Interviewer: Which surface of the target does this nanobody cover?

Designer: A patch of strands, loops and helix on ketosteroid isomerase from Pseudomonadota. Every structure and every effect on binding here is a computed prediction, not a measurement.

Interviewer: The target sequence is: MTSDEQLIRRLYDGFNQRDMEGVLVALADDVAWANGMEGTHIHGRDAVREYWTYQWSVIDPSVEPLSFAQSDDGSTIVEVHQIVRDLQGQVLLDEVIHHAFVVQGGRVQRFDIVGPSELKNVSY

The starting nanobody is: QVKLEESGGGLVQAGGSLRLSCAASGSTFFLKTMGWFRQAPGKEREFVADIRSSGGSTYYADSVKGRFTIYRDNYKNTVYLQMNSLKPEDTAVYYCNAKLRLSRNDYWGQGTQVTVSS

The predicted pose of the binder on its target:
């Protein structure tokens, strides 16, 4: 298990446990983070804190990494089982998706949610 | 989770009109876009039109602009494709498509056949 994989697993664990500060320290100060709820990128730890604070107030997401691969551009591609519940526990979304992480200096520099067309450029 | 059901396909003469419907059910909370693709025999599936759940912005393939109109009902879980001035080259299986927030996966209906006779 690579150091990048260990970092990403720790990030998912912290996210699932709602450990806000534990997750934020895994991010670069100027991280670019895909806002999956709006389809844009947000920038910096403070923006990510605000995004997750809002997200966790309206839904209850859970993410489990299933496999890790390396893209030719240096990104780590993660196959993820995502279950999203409403705040009453009803399942709203239950699927396998893909995330892409760029890790630099032991911190996440960029996070993307990867679609099927983008996966065609990754050797799976 | 999201299930899509198309209806409204059929046989029509050139110059005629049809309206396709696609109803989304199940976990629709995260719907971002709904739309239509089509696939003629021996060809790749091609984009036709879509509509965003928020704001209602629409987008059309060049081949159908001015002839096709996409719109949704007041509850936003059913989209319609009004197809006017139909041509034989519009003959295809039309598939409803949905894209969700928090996911980059596409969801597809079973398809409905549209046949335009000359």
């Amino acid at each position: 298990m690579t150091s990048d994989e260990q970092l990403i697993r720790r990030l998912y664990d912290g996210f699932n446990q709602r450990d806000m500060e534990g997750v934020l320290v895994a991010l670069a100060d100027d991280v670019a983070w895909a806002n999956g709820m709006e389809g844009t990128h947000i920038h910096g730890r403070d923006a990510v804190r605000e995004y997750w604070t809002y997200q966790w107030s309206v839904i209850d997401p859970s993410v489990e990494p299933l496999s890790f691969a390396q893209s030719d551009d240096g990104s780590t591609i993660v196959e993820v089982h995502q279950i999203v519940r409403d705040l009453q526990g009803q399942v709203l979304l239950d699927e396998v998706i893909h995330h892409a992480f760029v890790v630099q200096g032991g911190r996440v520099q960029r996070f993307d949610i990867v679609g099927p067309s983008e996966l065609k450029n990754v050797s799976y | 989770q999201v299930k899509l059901e198309e209806s409204g396909g059929g046989l029509v003469q050139a110059g005629g009109s049809l309206r396709l419907s696609c109803a989304a059910s199940g976990s629709t909370f995260f719907l971002k876009t709904m739309g239509w693709f089509r696939q003629a025999p021996g060809k790749e599936r091609e984009f036709v039109a879509d509509i965003r759940s928020s704001g209602g912005s629409t987008y059309y393939a060049d081949s159908v602009k001015g002839r096709f109109t996409i719109y949704r009902d007041n509850y936003k879980n059913t989209v319609y494709l009004q197809m006017n001035s139909l041509k034989p080259e519009d003959t295809a299986v039309y598939y409803c498509n949905a894209k969700l927030r928090l996911s980059r996966n596409d969801y597809w209906g079973q398809g409905t056949q549209v046949t335009v006779s000359s």

Numbering runs sequentially along each chain, without an antibody scheme. What does methionine in place of the nanobody's Phe29 do, together with glycine in place of Asn105?

Designer: The pair is predicted to diminish binding. These positions lie in the binding loops CDR1 and CDR3, but neither version docks reliably, so contacts offer no explanation. The start remains the working design.

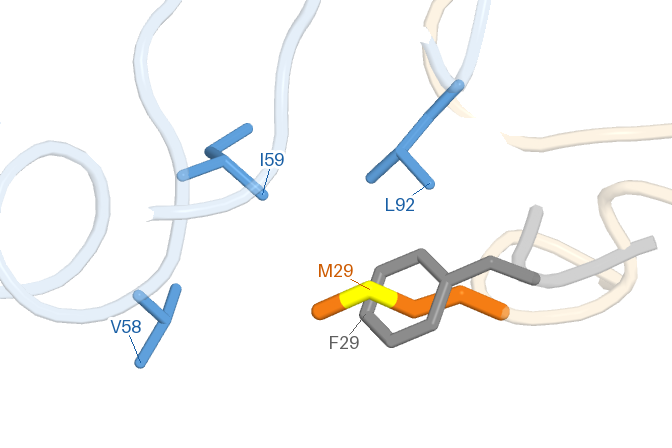
Methionine in place of Phe29 near target Val58, Ile59 and Leu92, with the old side chain gray, the new orange and target residues blue. These views use one predicted model apiece and draw its polar contacts as dashes; the discussion ignores those that don't recur across predictions.

Interviewer: And leucine in place of Phe30, in CDR1?

Designer: That is predicted to boost binding, and it is kept. A credible pose emerges, with Leu30 against target Leu92 and Leu93. A branched side chain may fit this greasy patch better than a ring.

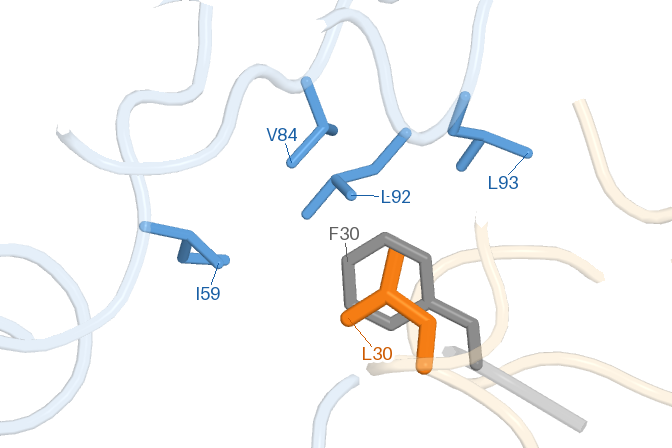
Leucine in place of Phe30, near target Ile59, Val84, Leu92 and Leu93.

Interviewer: What about isoleucine in place of Ser103, in CDR3?

Designer: Predicted binding holds level, so serine stays. Isoleucine meets target Leu93 and Ile97, but the hydrogen bonds from Ser103 and Asn105 to target Glu95 disappear, perhaps an even trade.

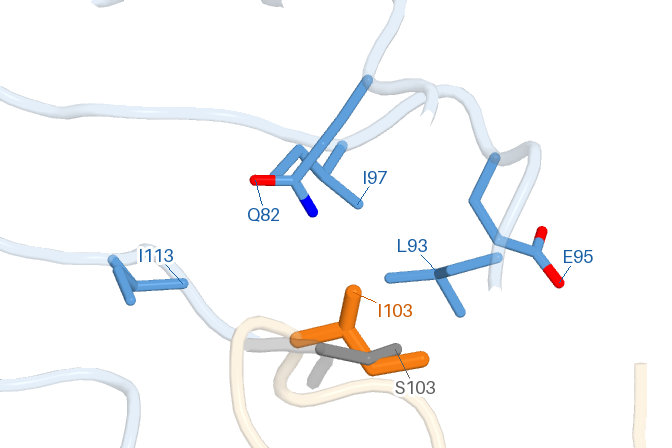
Isoleucine in place of Ser103, near target Leu93, Glu95 and Ile97.

Interviewer: Arginine in place of Lys32, in CDR1?

Designer: It is predicted to diminish binding sharply and is dropped. Lysine only grazes target Glu38 and Gly39, and the variant has no dependable pose to explain the loss.

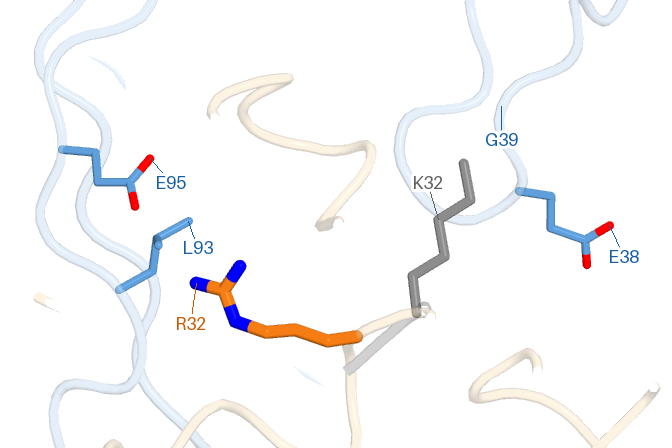
Arginine in place of Lys32, near target Glu38 and Gly39.

Interviewer: How about methionine in place of Leu30, valine in place of Leu102 and asparagine in place of Tyr107?

Designer: Predicted binding diminishes greatly, and none is kept. In the working design, Leu30 lies on its greasy patch, CDR3's Leu102 rests against target Gly36, Met37 and Val84, and Tyr107 hydrogen-bonds to target Glu95. The variant cannot be placed reliably, and no single replacement can be blamed.

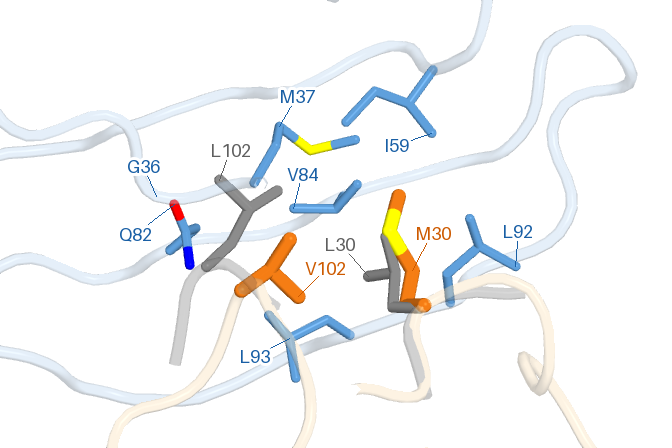
Valine in place of Leu102 and methionine in place of Leu30, overlaid on the earlier pose near target Met37, Val84 and Leu92.

Interviewer: Leucine in place of Phe29, with isoleucine in place of Ser103?

Designer: Binding is expected to stay much the same, so neither carries forward. Position 29 loses target Ile59 while Leu30 gains target Val84, and isoleucine again trades hydrogen bonding for packing.

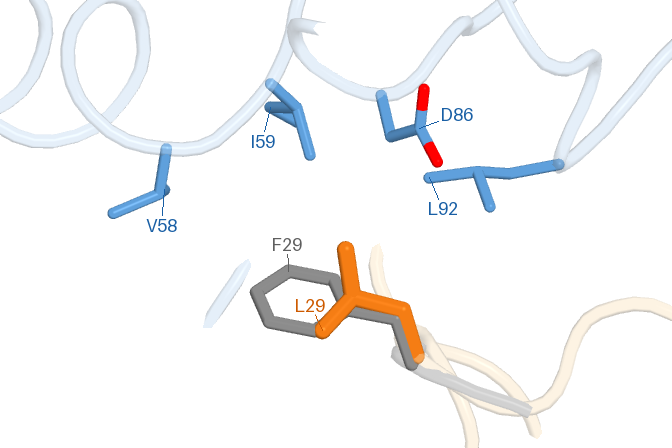
Leucine in place of Phe29, near target Val58, Ile59, Asp86 and Leu92.

Interviewer: And leucine in place of Phe29 alone?

Designer: The prediction is essentially unchanged, and phenylalanine stays. Its ring spans target Ile59 and Leu92, whereas leucine reaches only Leu92, apparently at little cost.

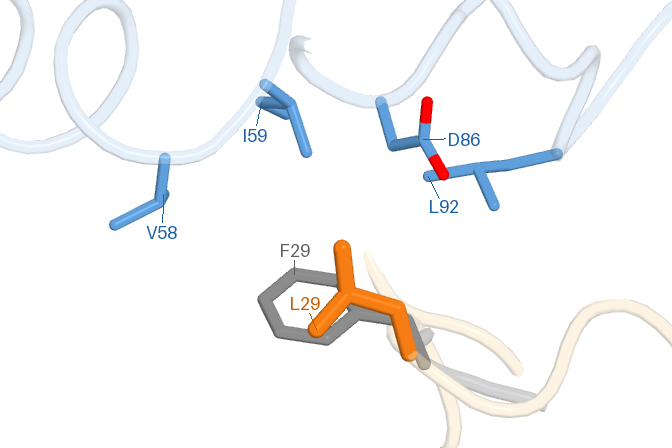
Leucine in place of Phe29, beside target Ile59 and Leu92.

Interviewer: What follows from arginine in place of Lys32, aspartate in place of Gly55 and methionine in place of Arg101?

Designer: Together they are predicted to boost binding, and all join the working design. Arg32 settles against target Glu38 and Gly39. Met101, in CDR3, keeps arginine's packing against target Met37 without the hydrogen bond to its backbone. Asp55, in CDR2, makes no lasting contact, and Phe29 loses target Leu92. Arg32 fared badly alone, so context seems to matter, but the credit cannot be divided.

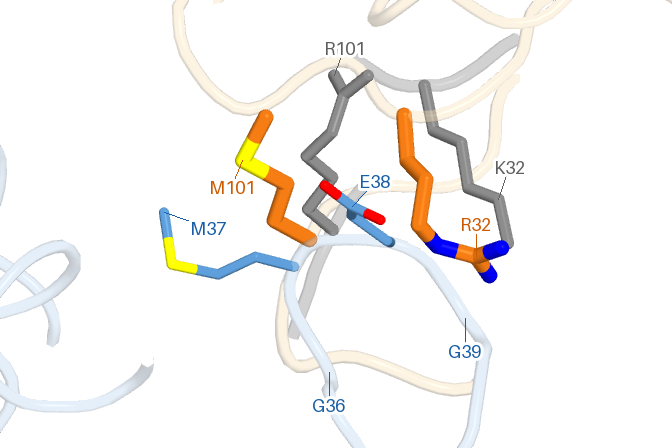
Methionine in place of Arg101 and arginine in place of Lys32, near target Met37, Glu38 and Gly39.

Interviewer: On that background, what about leucine in place of Phe29?

Designer: Now it boosts predicted binding and is kept. Phenylalanine touches only target Ile59 here. Leucine takes up target Leu92 while Leu30 gains Ile59, possibly a better division of the patch. Elsewhere, Ser54 gains a hydrogen bond to target Glu38, and Tyr107 loses its bond to target Glu95.

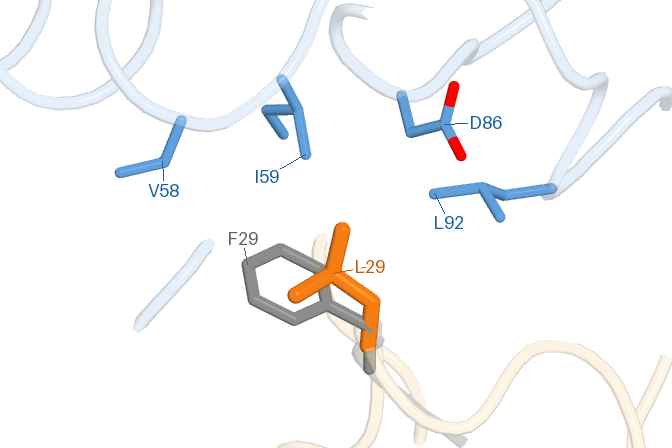
Leucine in place of Phe29, with target Val58, Ile59, Asp86 and Leu92.

Interviewer: Alanine in place of Ser53, in CDR2?

Designer: No real change is predicted, and serine stays. Neither residue consistently reaches the target.

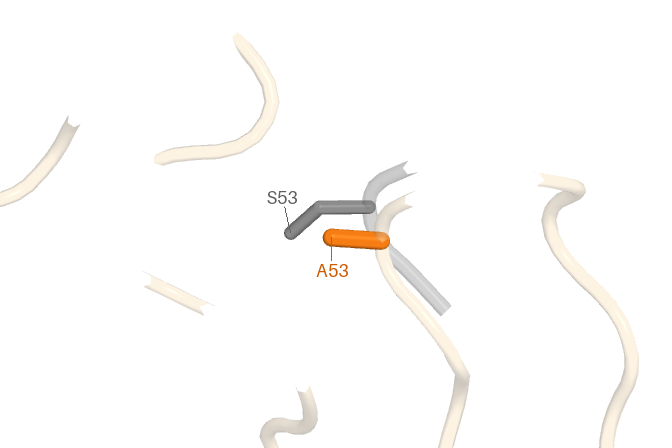
Alanine in place of Ser53, with no target residue close enough to draw.

Interviewer: Lysine in place of Arg52, plus tyrosine in place of Arg104?

Designer: Modelled binding is about level, so both arginines remain. CDR2's Arg52 forms a salt bridge with target Glu38, which lysine merely brushes. In CDR3, tyrosine loses arginine's bridge to target Glu118 and hydrogen bond to target Ile113. It still covers target Ile113 through Gly115 and adds Pro116, which may compensate.

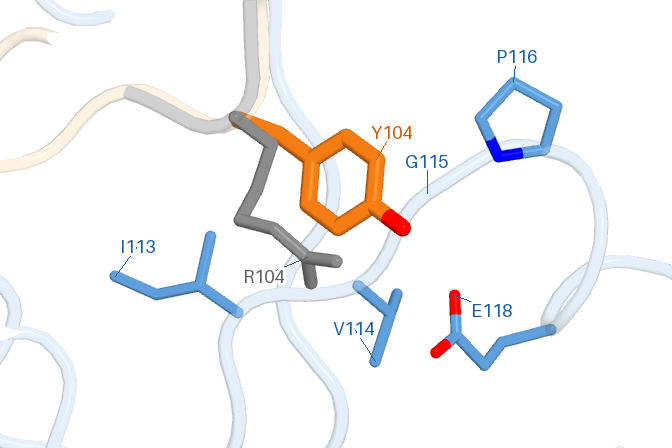
Tyrosine in place of Arg104, near target Ile113, Pro116 and Glu118.

Interviewer: Valine in place of Leu30, with lysine in place of Ser103?

Designer: This step is predicted to diminish binding severely and is discarded. It alters both Leu30's hydrophobic contact and the serine bonded to target Glu95, but without a trustworthy pose the cause stays open.

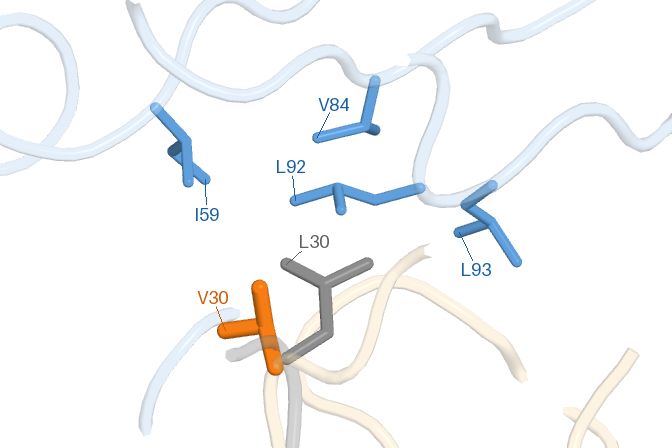
Valine in place of Leu30, overlaid on the earlier pose near target Ile59, Val84, Leu92 and Leu93.

Interviewer: Asparagine in place of Leu30?

Designer: Expected binding diminishes, so leucine stays. Leucine touches target Ile59, Val84, Leu92 and Leu93, while asparagine retains only Leu92. A polar amide probably suits these hydrocarbon neighbours poorly.

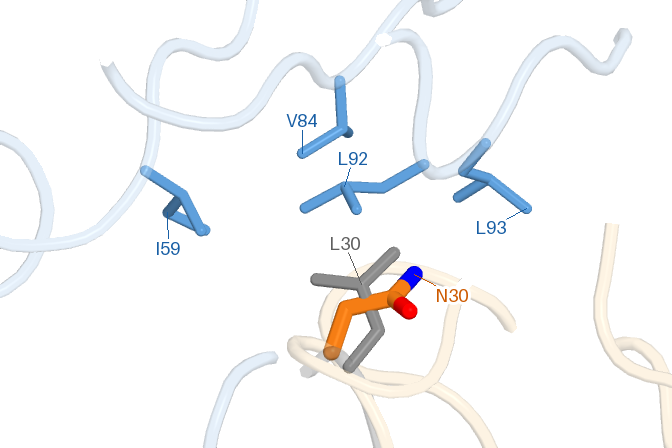
Asparagine in place of Leu30, near target Ile59, Val84, Leu92 and Leu93.

Interviewer: What about arginine back in place of Met101?

Designer: The reversal is predicted to diminish binding, which supports keeping methionine. Arginine adds a hydrogen bond to the backbone of target Met37 and a salt bridge with target Glu38, so the contacts don't explain the decline.

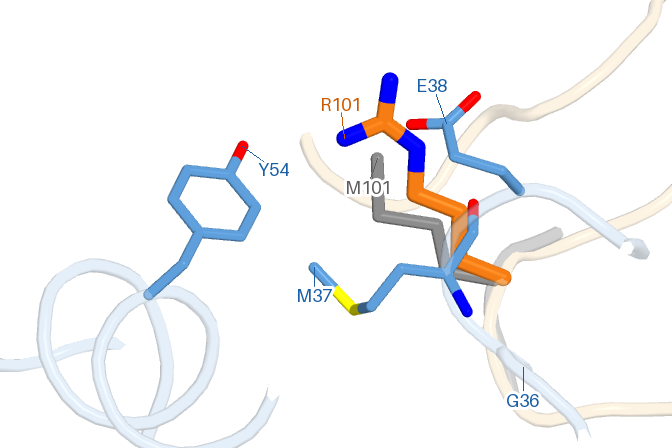
Arginine in place of Met101, near target Met37 and Glu38.

Interviewer: Threonine in place of Leu102?

Designer: Predicted binding diminishes steeply, and leucine is retained. Threonine preserves the backbone hydrogen bonds to target Gly36 and Gln82, even adding a bond to Gln82, but loses the packing against target Gly36, Met37 and Val84. Nonpolar bulk seems to be what it lacks.

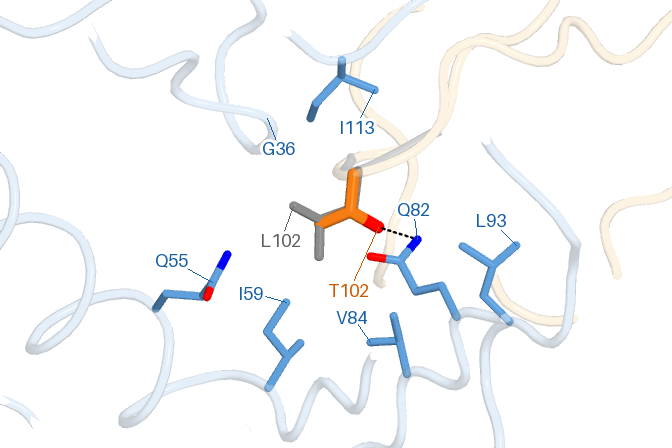
Threonine in place of Leu102, near target Gly36, Gln82 and Val84.

Interviewer: Methionine in place of Arg52?

Designer: That is expected to diminish binding, so arginine stays. Its salt bridge and hydrogen bond to target Glu38 vanish, as does Ser54's bond. Since lysine was tolerated in a paired step, positive charge may help here.

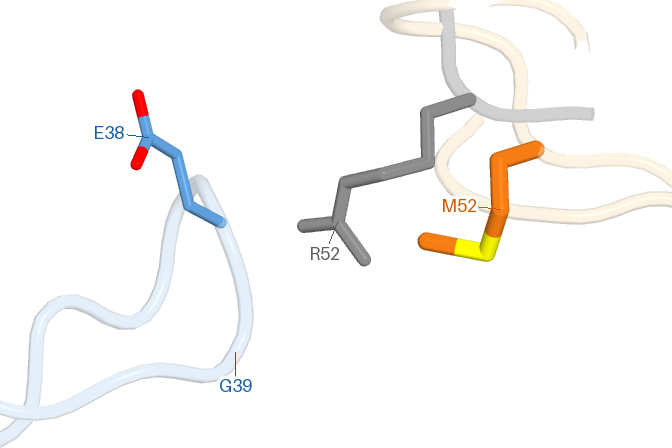
Methionine in place of Arg52, near target Glu38 and Gly39.

Interviewer: Isoleucine in place of Thr33, with lysine in place of Leu100?

Designer: A boost in binding is predicted, and both are kept. In CDR3, leucine only skims target Leu93, whereas lysine lies against it and forms a salt bridge with target Glu95. Asn105 also gains a hydrogen bond to the backbone of target Val96. Position 33, in CDR1, has no stable contact either way, so lysine is the likelier contributor, though no step isolates it.

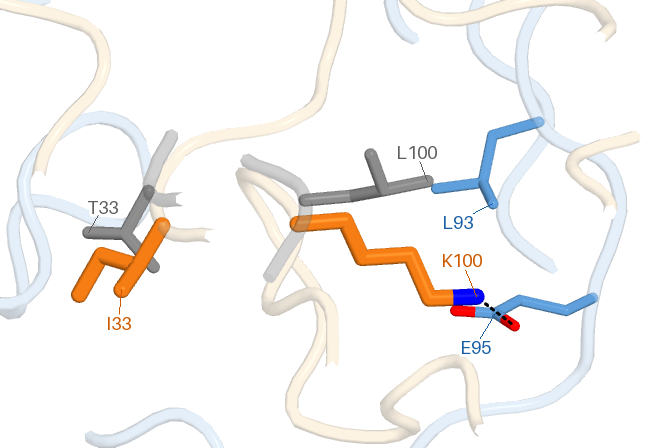
Lysine in place of Leu100 and isoleucine in place of Thr33, with target Leu93 and Glu95.

Interviewer: Aspartate in place of Leu30?

Designer: It is predicted to diminish binding greatly and is rejected. Of leucine's partners only target Leu92 remains, and Lys100 loses its salt bridge. Placing a charge in this greasy patch is probably costly.

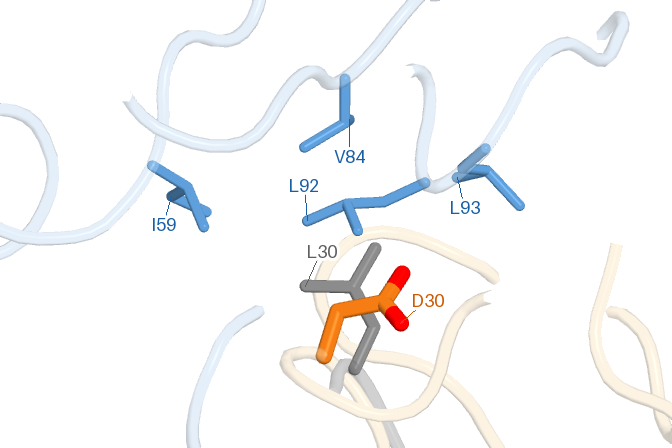
Aspartate in place of Leu30, near target Ile59, Val84, Leu92 and Leu93.

Interviewer: Which design comes out best?

Designer: The one carrying Leu29, Leu30, Arg32, Ile33, Asp55, Lys100 and Met101. It has a confidently modelled interface and is predicted to bind far better than the start. Its sequence is: QVKLEESGGGLVQAGGSLRLSCAASGSTLLLRIMGWFRQAPGKEREFVADIRSSDGSTYYADSVKGRFTIYRDNYKNTVYLQMNSLKPEDTAVYYCNAKKMLSRNDYWGQGTQVTVSS

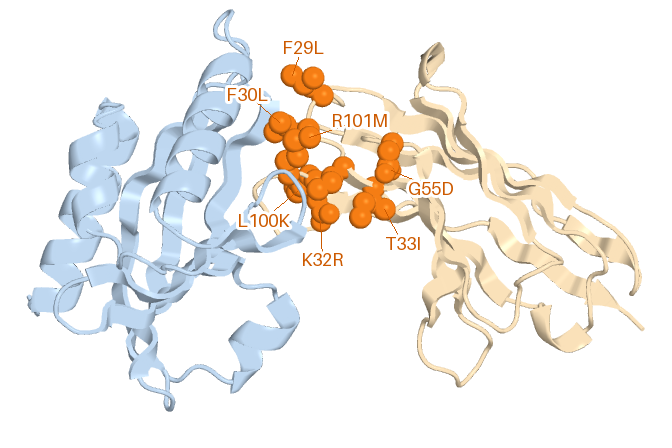
The whole final complex, target pale blue and nanobody pale orange, with side chains that differ from the start as orange spheres.

Interviewer: So what does this target want from a binder?

Designer: The predictions favor two leucine anchors: position 30 against target Ile59, Val84, Leu92 and Leu93, and position 102 against target Gly36, Met37 and Val84. Beside them, they favor Met101 on target Met37 and, depending on background, Leu29 on target Leu92.

The target's acidic residues take positive or polar partners: Arg32 and Arg52 near its Glu38, Lys100 and Ser103 at its Glu95, and Arg104 at its Glu118. Arg32 appears to depend on context, and packing may substitute for polar bonds at 103 and 104.

The predictions argue against a ring, an amide or a negative charge at 30, a small polar side chain at 102, arginine at 101 and methionine at 52. Extra hydrogen bonds seem a poor exchange for the fit of the two leucines.